# Reading an antibody interface with cadherin-23

The target, a cadherin domain of human cadherin-23: LNPIQTVSVLESAEPGTVIANITAIDHDLNPKLEYHIVGIVAKDDTDRLVPNQEDAFAVNINTGSVMVKSPMNRELVATYEVTLSVIDNASDLPERSVSVPNAKLTVNVLDVNDNTPQF

The starting antibody Fv: VH: EVQLLESGGGLVQPGGSLRLSCAASGFYFIIHRMSWVRQAPGKGLEWVSSINYDGSSTYYADSVKGRFTISRDNSKNTLYLQMNSLRAEDTAVYYCARFDLFSSSASNDEDVWGQGTTVTVSS VL: QAVLTQPASLSASPGASASLTCTLRSGINVGRYSIYWYQQKPGSPPQYLLRYLSDSSKQQGSGVPSRFSGSKDASANAGILLISGLQSEDEADYYCMIADDNVFVFGGGTKLTVL

Backbone model:
Amino acid sequence: LNPIQTVSVLESAEPGTVIANITAIDHDLNPKLEYHIVGIVAKDDTDRLVPNQEDAFAVNINTGSVMVKSPMNRELVATYEVTLSVIDNASDLPERSVSVPNAKLTVNVLDVNDNTPQF
Amino acid sequence: EVQLLESGGGLVQPGGSLRLSCAASGFYFIIHRMSWVRQAPGKGLEWVSSINYDGSSTYYADSVKGRFTISRDNSKNTLYLQMNSLRAEDTAVYYCARFDLFSSSASNDEDVWGQGTTVTVSS
Amino acid sequence: QAVLTQPASLSASPGASASLTCTLRSGINVGRYSIYWYQQKPGSPPQYLLRYLSDSSKQQGSGVPSRFSGSKDASANAGILLISGLQSEDEADYYCMIADDNVFVFGGGTKLTVL
């Protein structure tokens, strides 16, 4: 089963902000799991693809923690779909690694701070 | 220990075909985008084609579109380039390359190049 | 209108610094792209040097001396490879590269001469 997560993130989130952890979803596997981003699909608020978003997020290979890598802008990208591959590397030989089902992370970018009205 | 090894180059007449192979070892081939880059004699580097990690998306330079087909066999850790309707301007050294587009905390995921295989298109 | 423009040649003395530029076409913002740098010596495949997106997102290639560094000049819309403390073995061709919407584009290369 491919785990699916949805998170919402303020566009003001700084690079380095952890937005999700993938590690607990649907795995009975040994502890040598590695997490890799293999795809990012970005869309604007009219559901049109936004190219060149491969640098938007990073993942900690050992923990599955996903973080913001590049500053976000809600006017440019409203949603991301991040595909992660999970590798079971029980062998010391990467050529013999087994790919487990992909995980998907949907990121909704929220508009920031339209208020602190004083009047 | 990370290696890319190209093969299948050679001499071919214009209009001919060749199939290049790139054997990968020492890394998780199945999660990486793979690319072909060529260099004509005395010239700079030219990207030729890329394929995503599972083979579902392929990309080509305009100069080869419709003539070249990139493919991969993840069970064999092998990248392929089928080159048809070859022209003299396709004469080059062809490199297999792994370009790292995504960040990871593992420090070993840097760009990797093979040694190249030479294709000569000549009558 | 090449996507990436590099000067064809550059000369510098041993011990000096060389600043190699990779200028992006007008309409493509250098700030949004990782700039990849490669060194190529005659008869050899290219070798990865480093990539630079920002000071918080960059990578030095394995075994690449710290005297090689990347940066950007936003006012010139350019990526920069700085080589300090030039040595004779730094004489090579240098290429920049970006990924643009799943295609990759190389600059024309700069031949660095150390003399």

The site spans strands bearing nonpolar Ile37, Val38, Ile40 and Ile87, and loops bearing acidic Glu54 and Asp55 and polar Ser97 and Ser99. Binder residues are marked heavy or light; all others are the target's. Numbering is sequential along each chain.

All structures and outcomes here are computed predictions, not measurements. Each design is compared with the best so far, the incumbent.

## 1. Heavy I30R + F102Y

Heavy Ile30 rests against Ile87 and Ser99, while heavy Phe102 covers Ile37 through Ile40 and Glu54. With both mutated, is binding predicted to drop?

No, it is predicted to rise, and this becomes the incumbent. Heavy Arg30 hydrogen-bonds to Ser97 and Ser99, and heavy Tyr102 keeps the ring's contacts. Arginine plausibly suits that polar loop, but this pair alone cannot assign credit.

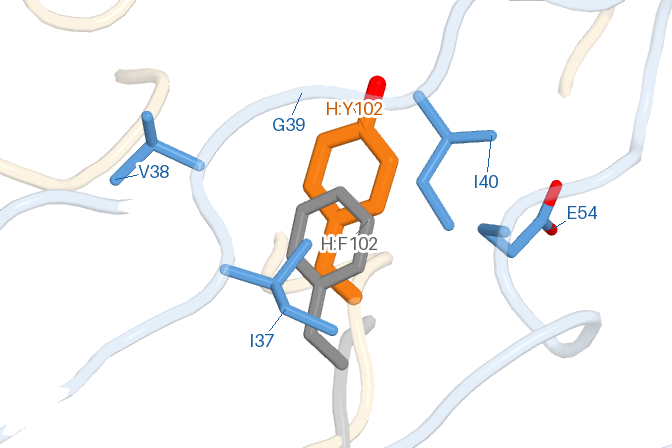
Heavy F102Y beside Ile37 through Ile40 and Glu54, with the old side chain gray, the new orange and target residues blue. These views use one predicted model apiece and draw its polar contacts as dashes; the description keeps to bonds found in a majority of the models.

## 2. Heavy Y28H

Heavy Tyr28 hydrogen-bonds to Glu34 and Asn89 and lies against His36, Ile87, Pro94 and Ser97. What is the predicted verdict on histidine?

Neutral, so the incumbent stays. Histidine keeps both hydrogen-bond partners, adds bonds to Ser97 and the Pro94 backbone, and still meets Ile87. A smaller polar ring apparently serves.

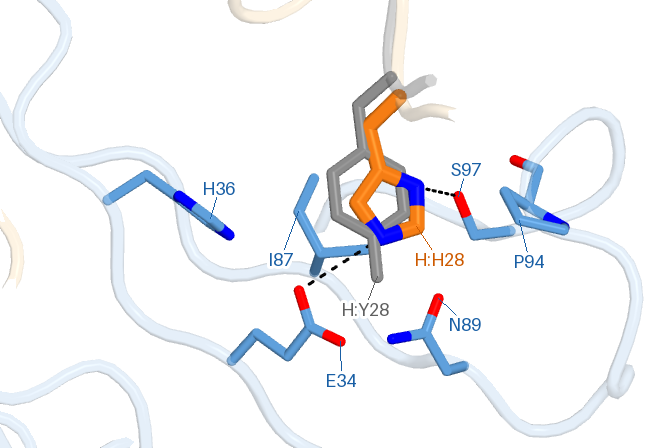
Heavy Y28H among Glu34, His36, Ile87, Asn89, Pro94 and Ser97.

## 3. Heavy S107G

Heavy Ser107 has no lasting contact with the target. Is binding predicted to improve with glycine?

No, it stays about the same, and serine is kept. Glycine only grazes Ile61, suggesting that this position contributes little directly.

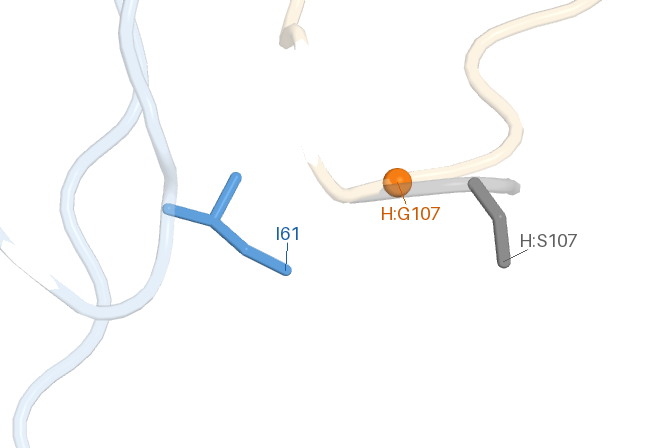
Heavy S107G near Ile61, with the old binder laid onto the new pose.

## 4. Heavy Y102F

Heavy Tyr102 covers Ile37 through Ile40 and Glu54. Which way does restoring phenylalanine shift predicted affinity?

Neither way, and tyrosine stays. Phenylalanine covers the same residues, so the hydroxyl looks dispensable. This points to heavy I30R as the source of the gain in design 1.

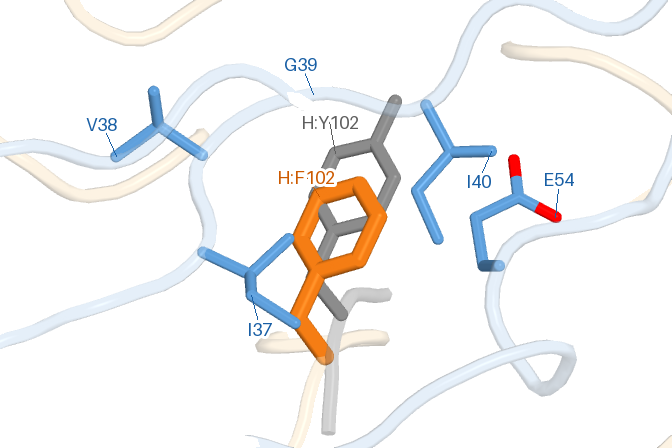
Heavy Y102F against Ile37 through Ile40 and Glu54.

## 5. Heavy Y102N

The heavy Tyr102 ring spans that largely nonpolar patch. Is asparagine expected to weaken or strengthen binding?

It weakens predicted binding. Asparagine hydrogen-bonds to the Ile37 backbone and touches Ile37 and Val38, but loses Gly39, Ile40 and Glu54. The new bond probably cannot repay the lost coverage.

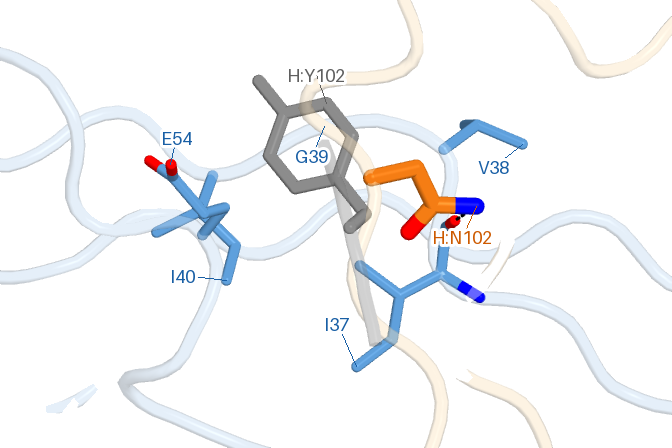
Heavy Y102N beside Ile37 through Ile40 and Glu54.

## 6. Heavy L101H

Heavy Leu101 leans on Glu54. Assume histidine replaces it: is binding predicted to drop?

Yes, it is predicted to drop. Histidine scarcely reaches Glu54, although heavy Arg33 gains a salt bridge there. Leucine may fit better against the carbon stem of the glutamate.

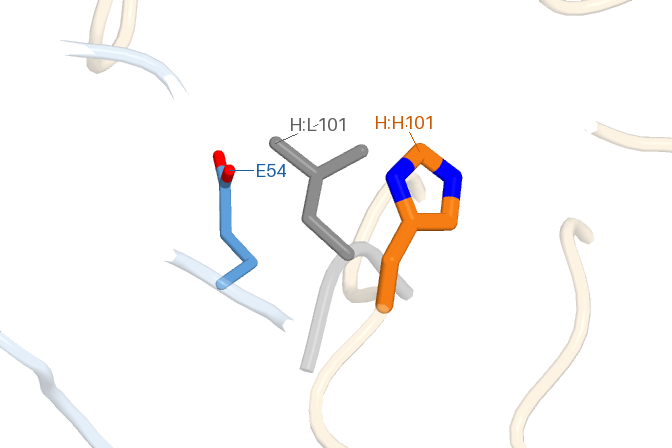
Heavy L101H next to Glu54.

## 7. Heavy Y28K + I31R

Heavy Tyr28 bonds to Glu34 and Asn89, and heavy Ile31 sits against His36, Val38, Ser85 and Ile87. What is the predicted verdict on two positive charges here?

Strongly detrimental. No reliable pose emerges, so contacts cannot explain the loss. Arginine may fit poorly on the partly nonpolar strand surface, but neither mutation is isolated.

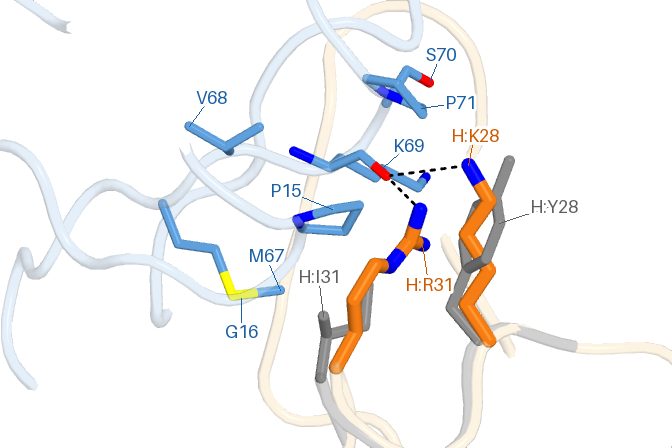
Heavy Y28K + I31R with Pro15, Gly16 and Met67 through Pro71, the old binder laid onto the new pose.

## 8. Heavy Y28L + S104M

Heavy Tyr28 combines packing with bonds to Glu34 and Asn89, whereas heavy Ser104 only brushes Val59. Is binding predicted to improve with these nonpolar replacements?

No, it is predicted to be far worse, and the pose is too uncertain to read. Leucine cannot make tyrosine's hydrogen bonds and methionine might crowd its loop; either could matter.

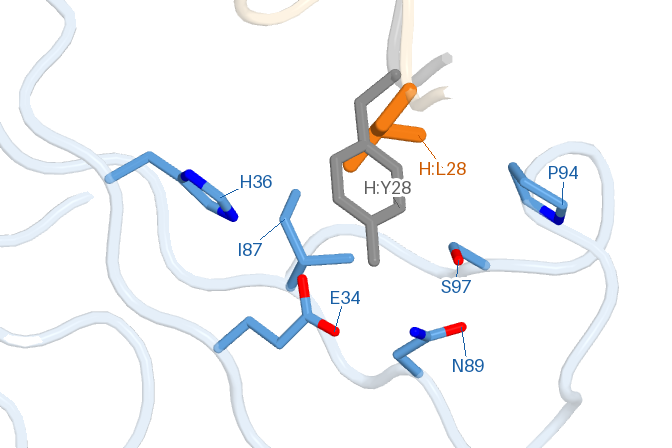
Heavy Y28L with Glu34, His36, Ile87, Asn89, Pro94 and Ser97.

## 9. Heavy Y28N + light D100Y

Heavy Tyr28 reaches Glu34, Ile87 and Asn89, while light Asp100 skims Pro51 and Asn52. Which way does this pair move predicted affinity?

Downward. Heavy Asn28 holds only Pro94 and Ser97, and light Tyr100 hardly meets Asn52. Asparagine may be too short, though the light mutation could share the blame.

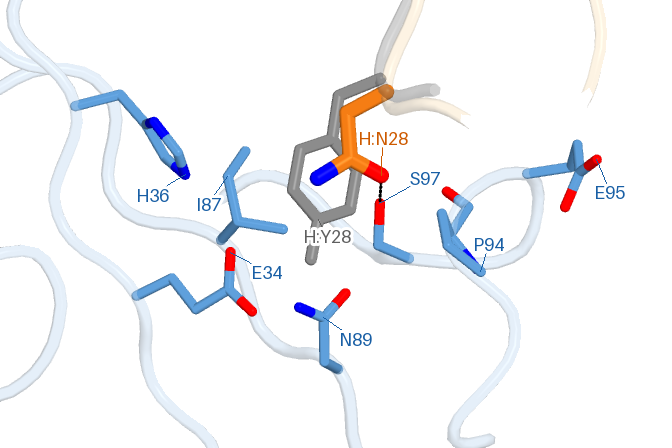
Heavy Y28N near Glu34, Ile87, Asn89, Pro94 and Ser97.

## 10. Heavy R30S

Heavy Arg30 hydrogen-bonds to Ser97 and Ser99. Does serine weaken or strengthen modelled binding?

It weakens it. Serine makes only glancing contact with Ile87 and Ser99. Polarity alone seems insufficient without arginine's reach.

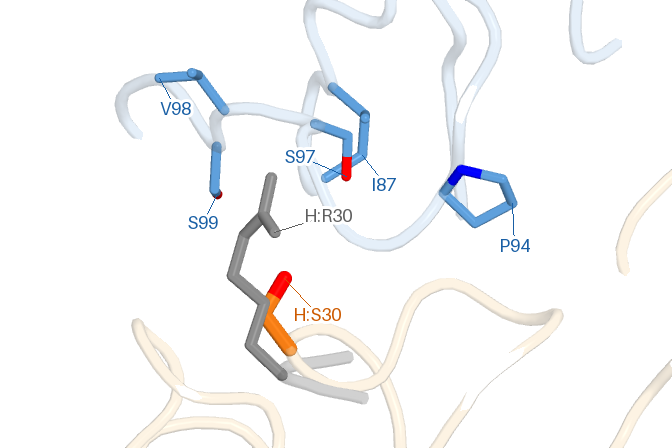
Heavy R30S beside Ile87, Pro94 and Ser97 through Ser99.

## 11. Light A99L

Light Ala99 just brushes Asn52. Suppose leucine takes its place: is binding predicted to drop?

No, it is predicted to rise, making this the incumbent. Leucine settles against Glu54, and heavy Ser103 gains contact with Ala58 and a backbone hydrogen bond to Val59. The larger side chain probably fills space that alanine leaves empty.

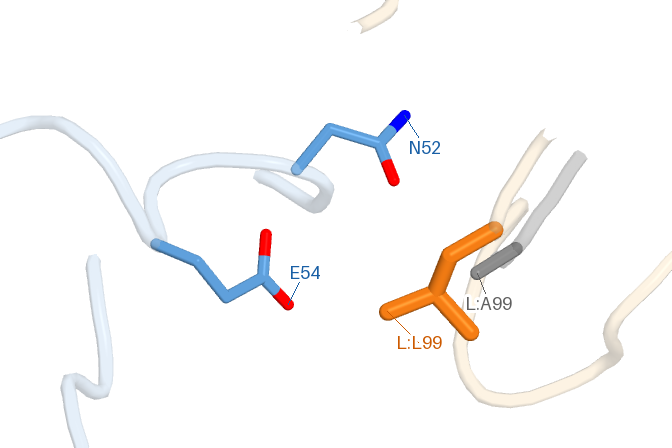
Light A99L near Asn52 and Glu54.

## 12. Heavy F27I

Heavy Phe27 grazes Pro94. What is the predicted verdict on isoleucine?

Neutral, and the incumbent stands. Isoleucine meets Pro94 just as faintly, so the interface seems to depend little on this ring.

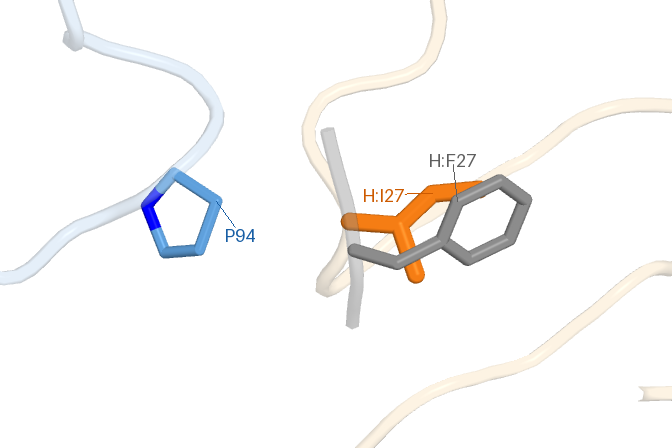
Heavy F27I near Pro94.

## 13. Heavy Y28K + A106S

Heavy Tyr28 bonds to Glu34 and Asn89, and heavy Ala106 rests on Ile61. Is binding predicted to improve with this pair?

No, it stays about level, and neither mutation is kept. Heavy Lys28 forms a salt bridge with Glu34 and touches Ile87; heavy Ser106 adds a bond to the Ile61 backbone. These may offset the lost ring. Tolerance of lysine here casts suspicion on heavy I31R in design 7, though the backgrounds differ.

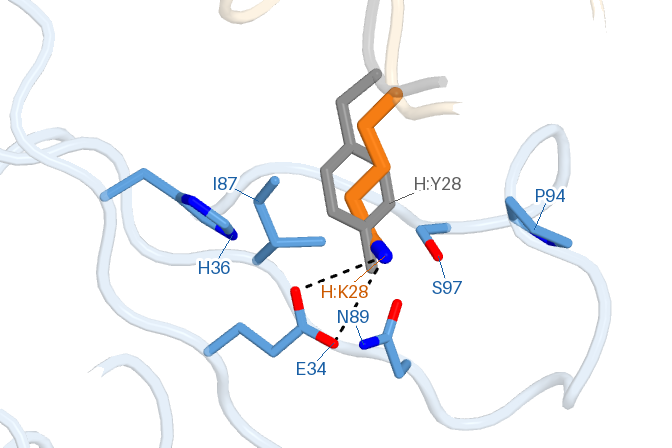
Heavy Y28K among Glu34, His36, Ile87, Asn89, Pro94 and Ser97.

## 14. Heavy L101N

Heavy Leu101 lies against Glu54. In which direction does asparagine shift predicted affinity?

Downward. Asparagine leaves Glu54 and only skims Asp55, while light Ser34 and light Leu53 lose their hold on Asp55. As with histidine, a polar group seems a poor substitute for leucine's packing.

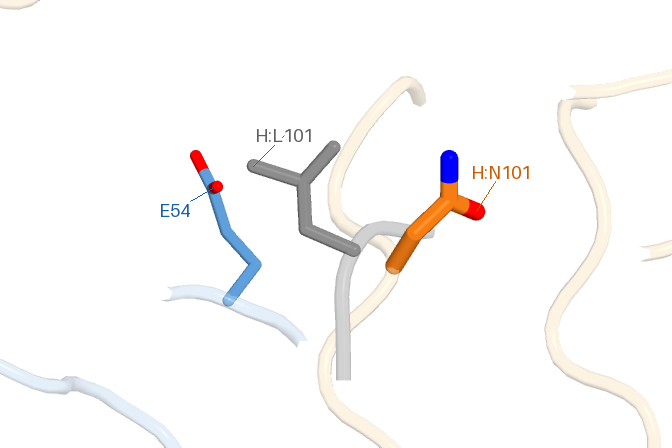
Heavy L101N beside Glu54.

## 15. Heavy Y53M

Heavy Tyr53 presses on Val38 and hydrogen-bonds to the target's Asn102. Is methionine expected to weaken or strengthen binding?

It greatly weakens predicted binding, leaving no trustworthy pose to inspect. Methionine lacks both ring and hydroxyl, and either loss might be responsible.

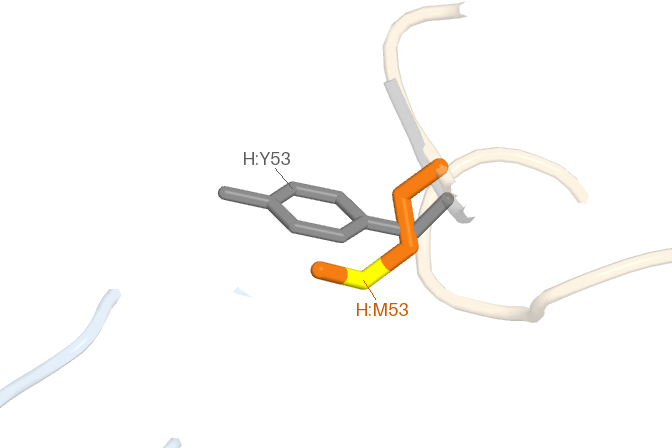
Heavy Y53M with the old binder laid onto the new pose and no target residue close enough to draw.

## 16. Heavy L101N + Y102I

Heavy Leu101 and heavy Tyr102 both touch Glu54, and the ring also covers Ile37 through Ile40. With both replaced, is binding predicted to drop?

Yes, it is predicted to drop. The pose shifts: heavy Asn101 meets Glu54, but heavy Ile102 moves to Asp55 and Lys69. Losing the ring may unseat the loop, although heavy L101N is already unfavorable alone.

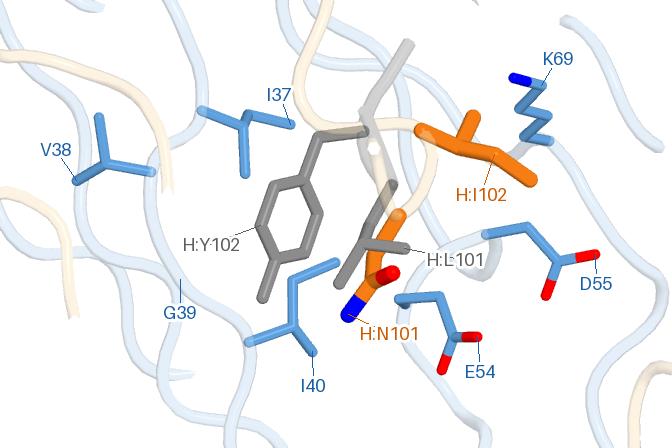
Heavy L101N + Y102I with Ile37 through Ile40, Glu54, Asp55 and Lys69.

## 17. Heavy A106N

Heavy Ala106 rests on Ile61. What is the predicted verdict on asparagine?

Beneficial, and this becomes the incumbent. Asparagine lies against Asn60 and hydrogen-bonds to it and to the Ile61 backbone. Heavy Ser105 also gains a bond to the Asn60 backbone and contact with Met67. The short amide appears well matched to this strand's polar end.

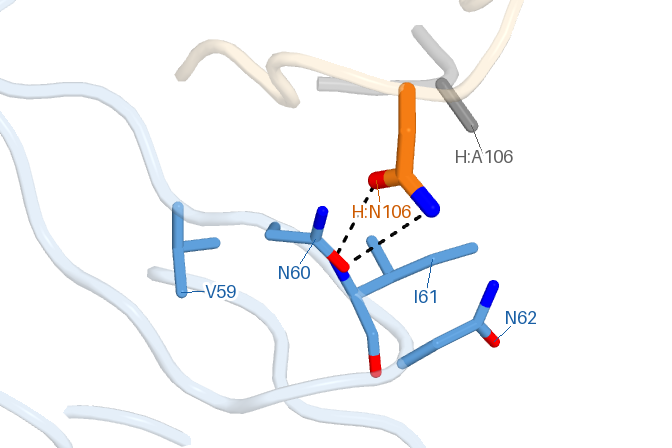
Heavy A106N beside Val59, Asn60, Ile61 and Asn62.

## 18. Heavy N106Q + light D100Y

Heavy Asn106 bonds to Asn60 and Ile61, and light Asp100 now bonds to Asn52. Is binding predicted to improve with these larger residues?

No, it is predicted to worsen. Heavy Gln106 touches Asn60 and Ile61 without hydrogen bonds, and light Tyr100 merely grazes Asn52. The lost bonds at either position could explain the decline.

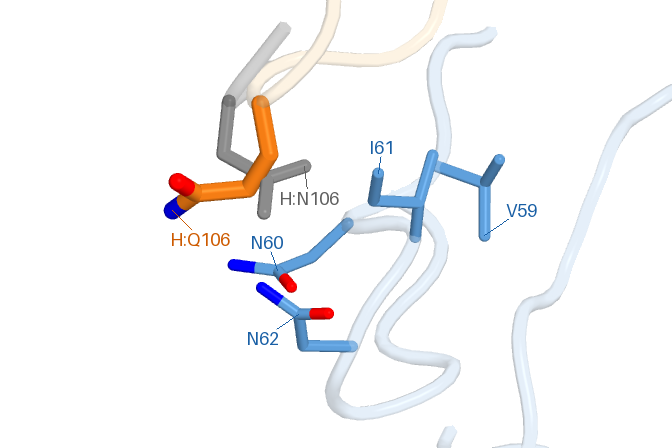
Heavy N106Q beside Val59, Asn60, Ile61 and Asn62.

## What the target favors

Design 17 is the overall best, carrying heavy I30R + F102Y + A106N and light A99L. It is predicted to bind far better than the start.

Its sequence: VH: EVQLLESGGGLVQPGGSLRLSCAASGFYFRIHRMSWVRQAPGKGLEWVSSINYDGSSTYYADSVKGRFTISRDNSKNTLYLQMNSLRAEDTAVYYCARFDLYSSSNSNDEDVWGQGTTVTVSS VL: QAVLTQPASLSASPGASASLTCTLRSGINVGRYSIYWYQQKPGSPPQYLLRYLSDSSKQQGSGVPSRFSGSKDASANAGILLISGLQSEDEADYYCMILDDNVFVFGGGTKLTVL

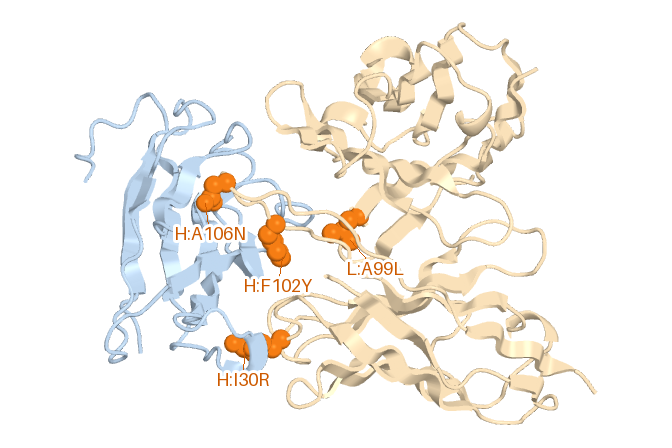
The whole final complex, with the target pale blue, the binder pale orange and side chains that differ from the start as orange spheres.

The predictions favor aromatic cover around Val38: tyrosine or phenylalanine at heavy 102, and tyrosine at heavy 53. Beside Glu54 they favor leucine at heavy 101 and light 99, a reminder that a charged residue also offers a packing surface.

Polar positions appear to need suitable reach, with arginine at heavy 30 for Ser97 and Ser99, and asparagine at heavy 106 for Asn60 and Ile61. At heavy 28, the tolerated residues all engage Glu34 and Ile87: tyrosine, histidine and, in one pairing, lysine.

The predictions disfavor histidine or asparagine at heavy 101, asparagine at heavy 102, serine at heavy 30 and especially methionine at heavy 53. Heavy I31R, heavy S104M and light D100Y appear only in losing pairs, so keeping the original residues there is prudent, though their separate effects are unknown.